User: A histidine sits among tyrosines and valines on the strands of the molecular chaperone Tir from Halodesulfovibrio, and a nanobody is aimed at that patch.

The target sequence is MIIEHTQEILNHLGKIIKTDIVLDETMQAGVVIEDIHVVFSLLEEEEVLIFSAYLAPAPYENAGFLLQVLQGNYMWASTAGGTLAVDDQTGYLSLQQLVTLPFEHVTEVEEIFSDFLGAADYWKKQLSEAEEGAQSESATSDSDLLQQTAIRI

The starting nanobody is QVQLQESGGGLVQAGDSLRLSCAASGRTISDFVMGWFRQAPGKEREFVAASHDNTYYADSVKGRFTISRNNAKNTVYLQMNSLKPEDTAVYYCVAVWFGGYYDRLDESSFAYWGQGTQVTVSS

How does the nanobody sit there?

Expert: Its CDR3 loop makes most of the contacts, lying across the strands and neighbouring loops, with some help from CDR1. Every structure and binding effect here, however plausible, is computed rather than measured. Numbering runs sequentially along each chain, not by an antibody scheme.

User: The starting design is the current lead. What is the net effect of mutating its Phe98 to Ser and Tyr112 to Lys?

Expert: A large predicted loss. In CDR3, Phe98 packs against target His37, Thr90 and Tyr92, and Tyr112 against target Asp24. The variant has no reliable pose, perhaps because serine is too small to replace a ring.

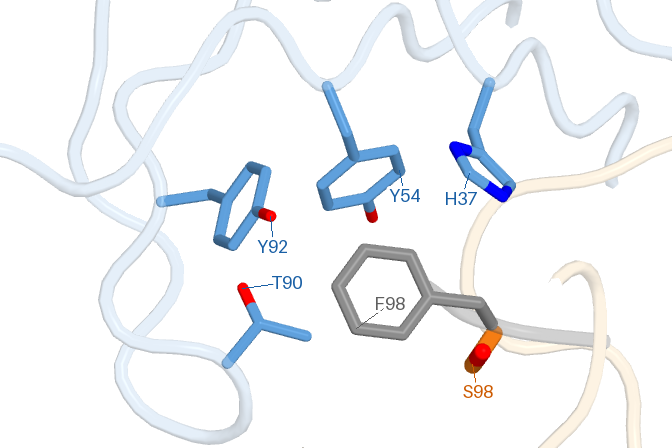
Phe98 to Ser is overlaid on the earlier pose near target His37, Tyr54, Thr90 and Tyr92, with the old side chain gray, the new orange and target residues blue. Here and below, any dashes link polar atoms that lie close in one sampled model; the discussion ignores those that don't recur across predictions.

User: Before I order Val96 to Phe with Ser109 to Gly, does it hurt binding?

Expert: Yes, predicted binding suffers badly. These CDR3 residues only graze target Gln28 and Thr26, respectively, so their contacts don't explain why the variant cannot be placed confidently.

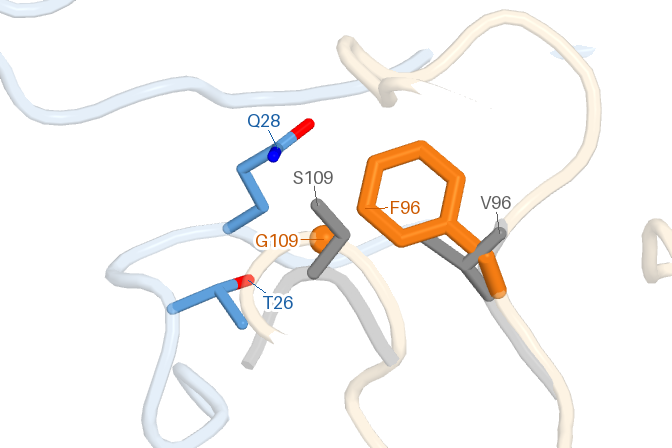
Val96 to Phe and Ser109 to Gly appear with target Thr26 and Gln28.

User: Should I expect Asp31 to Ser with Gly100 to Leu to boost binding?

Expert: No, expect a steep decline. Asp31 in CDR1 brushes target Val32 and His37, while Gly100 in CDR3 skims target Gln28, Val39 and Gln89. No dependable pose remains, and leucine may be too bulky there.

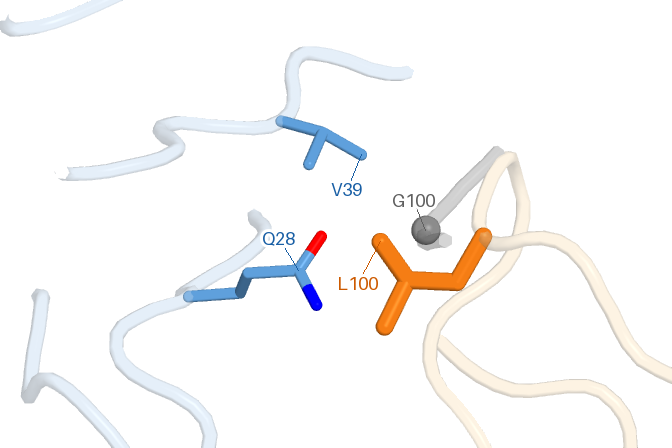
Gly100 to Leu is shown beside target Gln28 and Val39.

User: Is binding impaired by Phe98 to Tyr with Tyr112 to Arg?

Expert: Yes, severely, in the prediction, which finds no convincing pose. The added hydroxyl might crowd target His37, Thr90 and Tyr92, or arginine might be a poor substitute for the ring against target Asp24, despite its complementary charge.

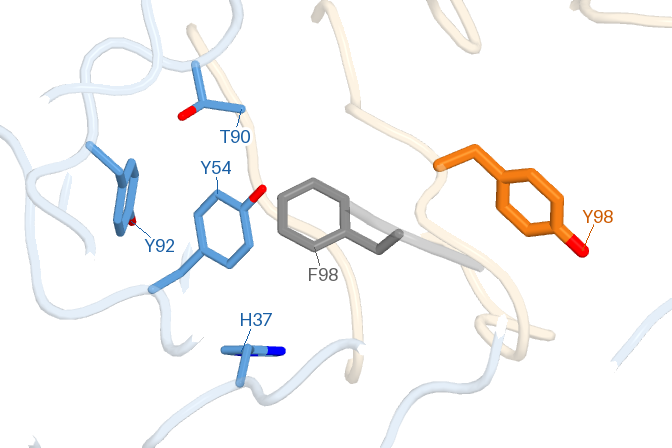
Phe98 to Tyr is shown among target His37, Tyr54, Thr90 and Tyr92.

User: What is the net effect of Gly99 to Ala with Tyr101 to Ile?

Expert: A large computed loss, leaving the pose uncertain. The backbones of these CDR3 residues hydrogen-bond to target Tyr54 and Gln28, respectively. Both replacements can form such bonds, but may favor a different loop shape.

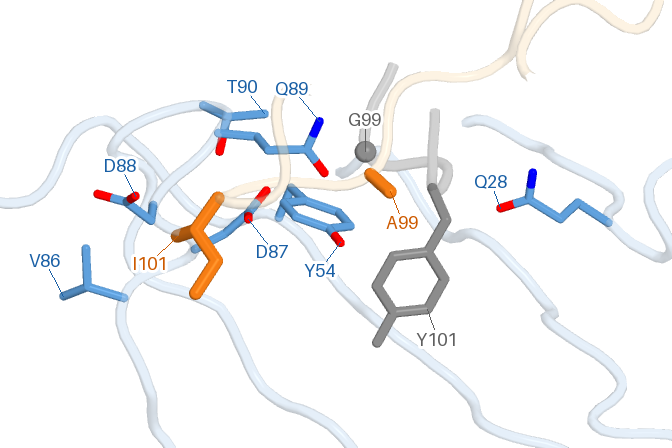
Gly99 to Ala and Tyr101 to Ile are overlaid on the earlier pose near target Gln28, Tyr54 and Gln89.

User: Would Asp53 to Asn with Phe98 to Tyr hurt binding?

Expert: Yes, it is expected to suffer greatly, with no trustworthy pose. Asp53 in CDR2 just reaches target Thr90 and Tyr92, where Phe98 packs. Tyr98 has now fared badly with two different partners, which makes it suspect without isolating it.

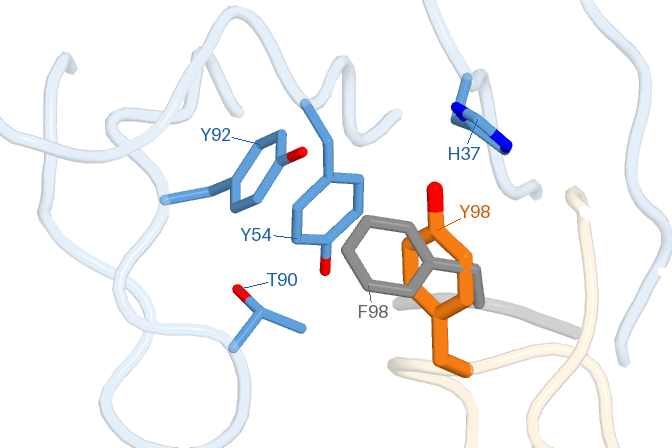
Phe98 to Tyr is overlaid on the earlier pose among target His37, Tyr54, Thr90 and Tyr92.

User: Should I expect a boost from Trp97 to Pro with Gly99 to Leu?

Expert: No, expect a sharp drop and no settled pose. Trp97 in CDR3 hydrogen-bonds to target Asp24 and covers target Gln28, Ala29 and Gly30. Proline offers neither the donor nor the broad face, and leucine may disturb the backbone bond to target Tyr54.

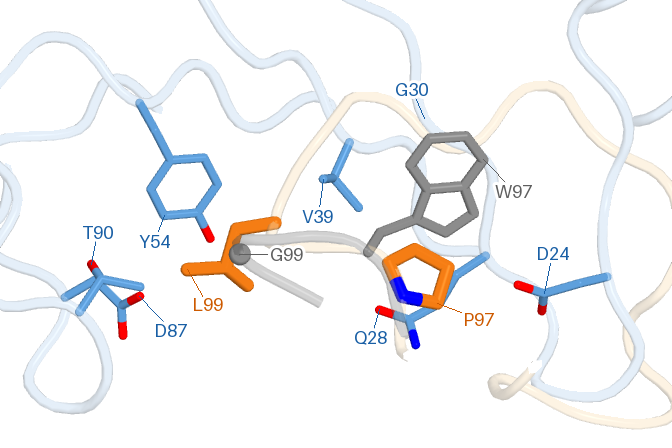
Trp97 to Pro and Gly99 to Leu are overlaid on the earlier pose near target Asp24, Gly30 and Tyr54.

User: Is binding impaired by Trp97 to Leu with Gly100 to Pro?

Expert: Yes, heavily, as modelled, and the pose is unresolved. Leucine is hydrophobic but lacks the flat ring that lies over target Gly30. Proline could also distort the loop between its backbone bonds to target Tyr54 and Gln28.

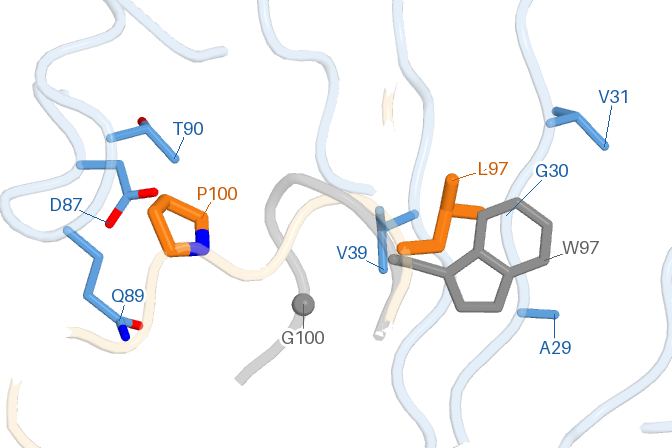
Trp97 to Leu and Gly100 to Pro are overlaid on the earlier pose near target Ala29, Gly30 and Val39.

User: What is the net effect of Trp97 to Glu with Tyr101 to Pro?

Expert: A large predicted loss, without a credible pose. Glutamate would bring negative charge near target Asp24, and proline restricts the backbone that bonds to target Gln28. Either could be responsible.

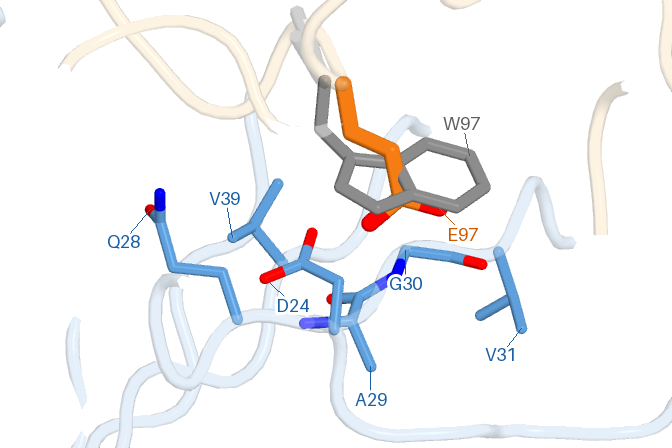
Trp97 to Glu is overlaid on the earlier pose near target Asp24, Gln28 and Gly30.

User: Before I order Arg27 to Asn with Ala111 to Arg, does it hurt binding?

Expert: Yes, computed binding falls steeply. Arg27 in CDR1 hydrogen-bonds to the backbone of target Asp20, and Ala111 in CDR3 packs against target Asp24. The variant has no clear placement, possibly because arginine needs more room than alanine.

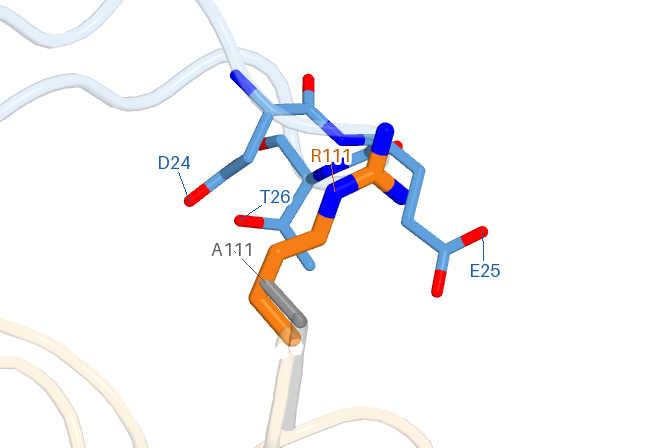
Ala111 to Arg is overlaid on the earlier pose beside target Asp24, Glu25 and Thr26.

User: Should I expect Asp53 to Glu with Phe110 to Trp to boost binding?

Expert: Yes, a boost is predicted, and this becomes the current lead. Where Asp53 only grazed target Tyr92, Glu53 packs against it and forms a hydrogen bond, probably thanks to its extra methylene. In CDR3, Phe110 brushed target Glu25 and Thr26, and Trp110 brushes only Thr26, on which binder Ala111 now packs. Either mutation could contribute.

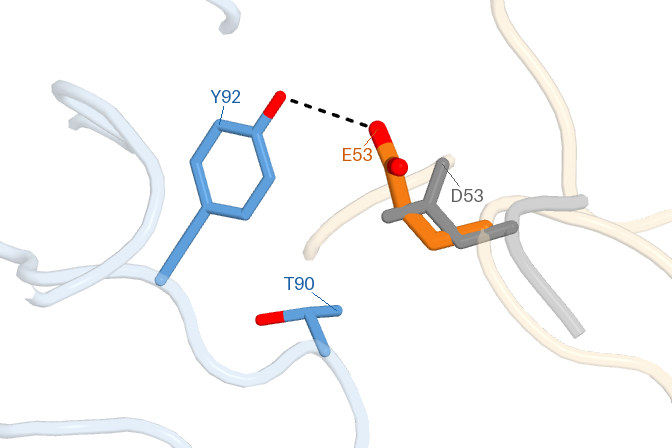
Asp53 to Glu is shown with target Thr90 and Tyr92.

User: Is binding of this new lead impaired by Trp97 to Tyr with Tyr112 to Asn?

Expert: Yes, it is predicted to weaken. Tyr97 still covers target Ala29 and Gly30, but loses the hydrogen bond to target Asp24. Tyr112 both packs on and bonds to that aspartate in the lead, whereas Asn112 makes no lasting contact. Binder Ala111 also comes off target Thr26.

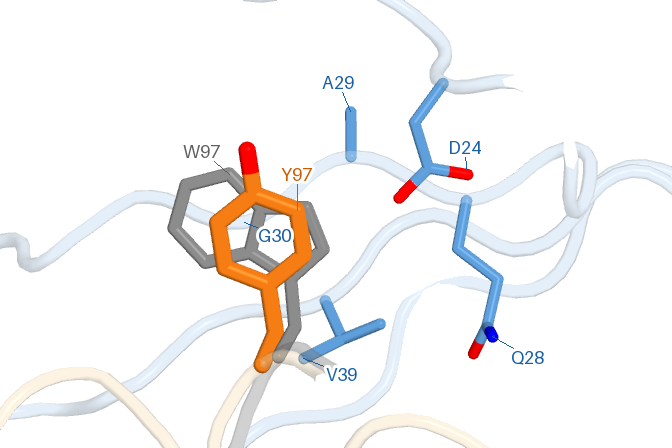
Trp97 to Tyr is shown with target Asp24, Ala29 and Gly30.

User: What is the net effect of Asp31 to His with Phe98 to Arg?

Expert: A large modelled loss, with no reliable pose. Asp31 makes only light contact, but Phe98 now nestles among target His37, Tyr54, Thr90 and Tyr92. That largely aromatic pocket seems ill suited to a flexible, charged side chain.

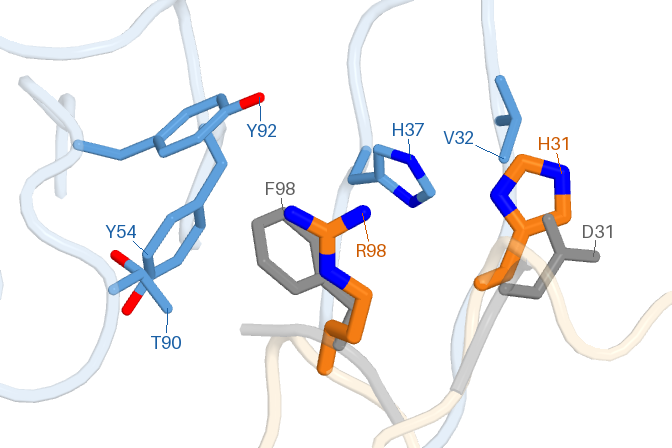
Phe98 to Arg and Asp31 to His are overlaid on the earlier pose near target Val32, His37, Tyr54 and Tyr92.

User: Would Phe98 to His with Ser109 to Gly hurt binding?

Expert: Yes, it is expected to suffer badly, and the pose is in doubt. Histidine keeps a ring in the pocket, but a smaller, more polar one. Gly109, replacing a light touch on target Thr26, also featured in an earlier large loss, so blame is unclear.

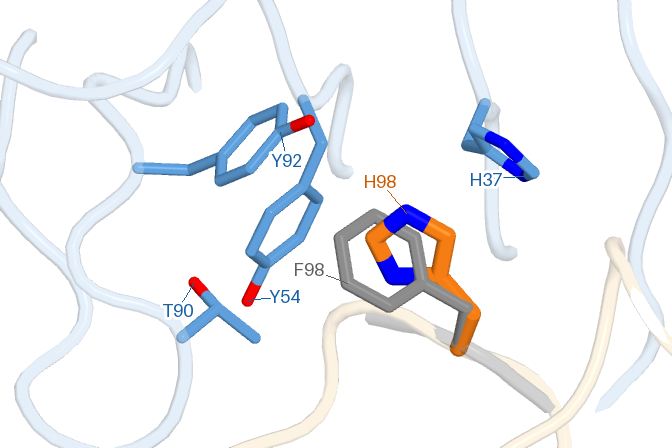
Phe98 to His is overlaid on the earlier pose among target His37, Tyr54, Thr90 and Tyr92.

User: Should I expect a boost from Tyr101 to Trp with Ala111 to Phe?

Expert: No, expect a major decline, with no firm placement. Tyr101 bonds through its backbone to target Gln28, and Ala111 fits against target Asp24 and Thr26. Extra bulk at either position might push CDR3 away.

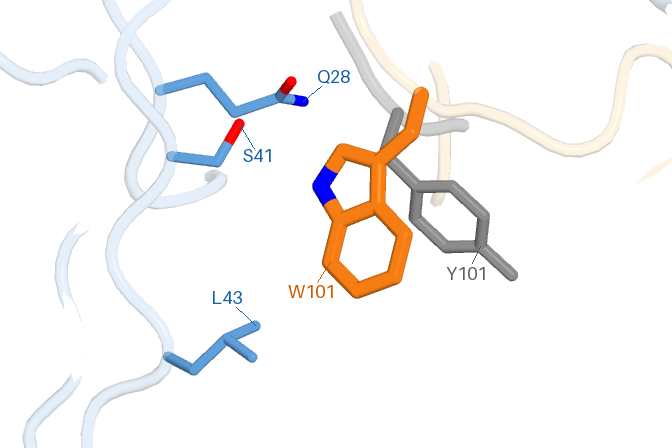
Tyr101 to Trp is shown with target Gln28, Ser41 and Leu43.

User: Is binding impaired by Asp31 to Tyr with Tyr101 to Met?

Expert: Yes, the prediction is weaker. Tyr31 turns a light touch on target Val32 into packing, but Met101 merely grazes target Gln89, and the backbone bond to target Gln28 passes to binder Gly100. Binder Trp97 loses its bond to target Asp24, and binder Tyr102 its packing and backbone bond with target Gln89. The loop appears to shift.

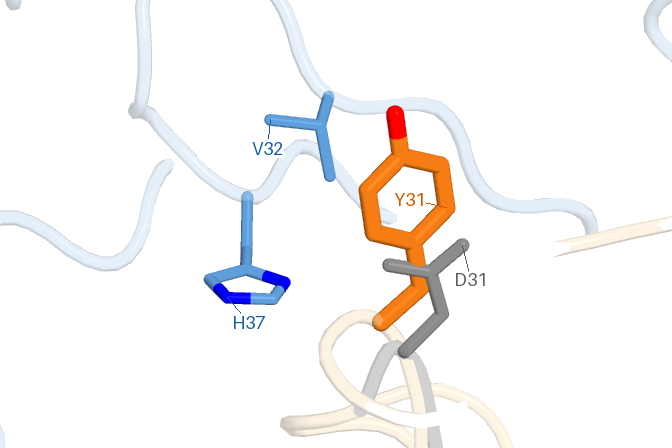
Asp31 to Tyr is shown beside target Val32 and His37.

User: What is the net effect of Gly100 to Asp with Tyr102 to Phe?

Expert: A large predicted loss, with no dependable pose. Aspartate would put a charge near hydrophobic target Val39, which glycine only skims. Phenylalanine removes just the hydroxyl from the CDR3 ring on target Gln89, but cannot be ruled out as the cause.

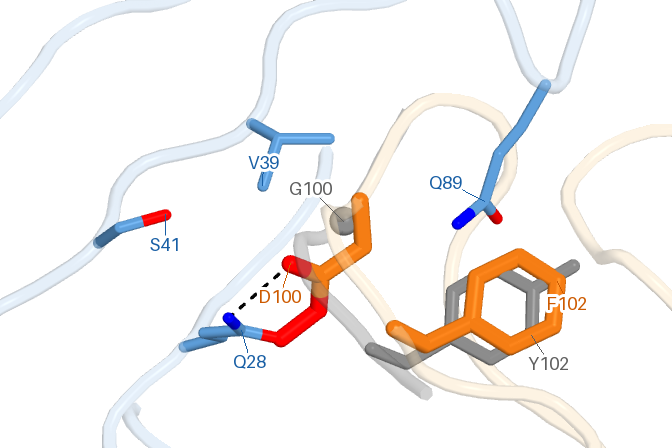
Gly100 to Asp and Tyr102 to Phe appear with target Gln28, Val39 and Gln89.

User: Before I order Arg27 to Lys with Gly100 to Ser, does it hurt binding?

Expert: No, it is predicted to help, and it becomes the current lead. Arg27 by now only brushes target Gly30, and Lys27 has no stable contact. Ser100 lightly touches target Gln28 and Val39, as glycine did, plus Gln89. Binder Trp97 loses its bond to target Asp24 and packing on target Ala29, and binder Ala111 leaves target Thr26, so the contacts don't explain the gain.

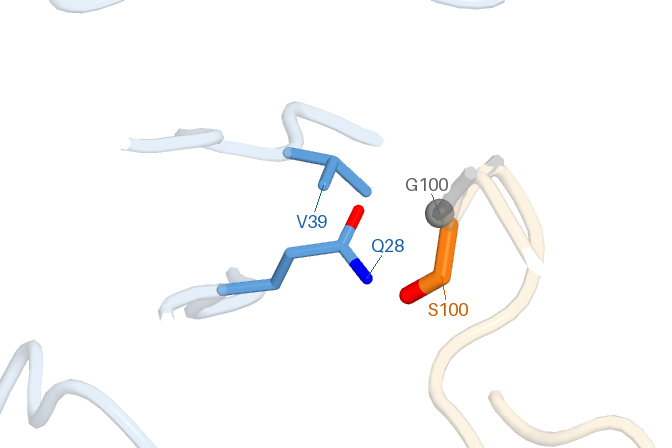
Gly100 to Ser is shown beside target Gln28 and Val39.

User: Which design is best overall?

Expert: This lead, carrying Arg27 to Lys, Asp53 to Glu, Gly100 to Ser and Phe110 to Trp. It is predicted to bind far better than the start, with moderate confidence in the interface.

Its sequence is QVQLQESGGGLVQAGDSLRLSCAASGKTISDFVMGWFRQAPGKEREFVAASHENTYYADSVKGRFTISRNNAKNTVYLQMNSLKPEDTAVYYCVAVWFGSYYDRLDESSWAYWGQGTQVTVSS

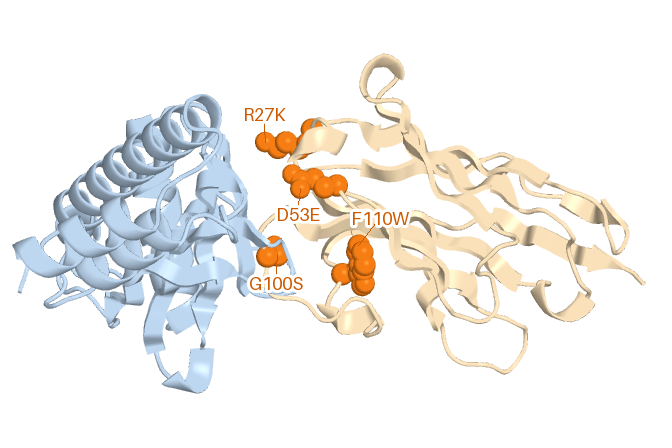
The final complex shows the target in pale blue, the binder in pale orange and the changed side chains as orange spheres.

User: What does this target want from a binder?

Expert: The predictions favor a CDR3 that sets Phe98 among target His37, Tyr54, Thr90 and Tyr92, lays the broad ring of Trp97 over target Gly30, and packs Tyr102 on target Gln89. Binder Gly99 and Tyr101 supply backbone bonds to target Tyr54 and Gln28, while small Ala111 fits against target Asp24. Outside CDR3, they favor Glu53, long enough to bond to target Tyr92, and retain Asp31 against target Val32. Binder position 100 seems to suit something small and uncharged, such as serine.

They disfavor replacing the binder's aromatics at 97, 98, 101 and 112, even with other rings, adding bulk at 99 or 111, and putting proline into this loop. Every trial pairs two mutations, so these preferences for single positions remain inferences.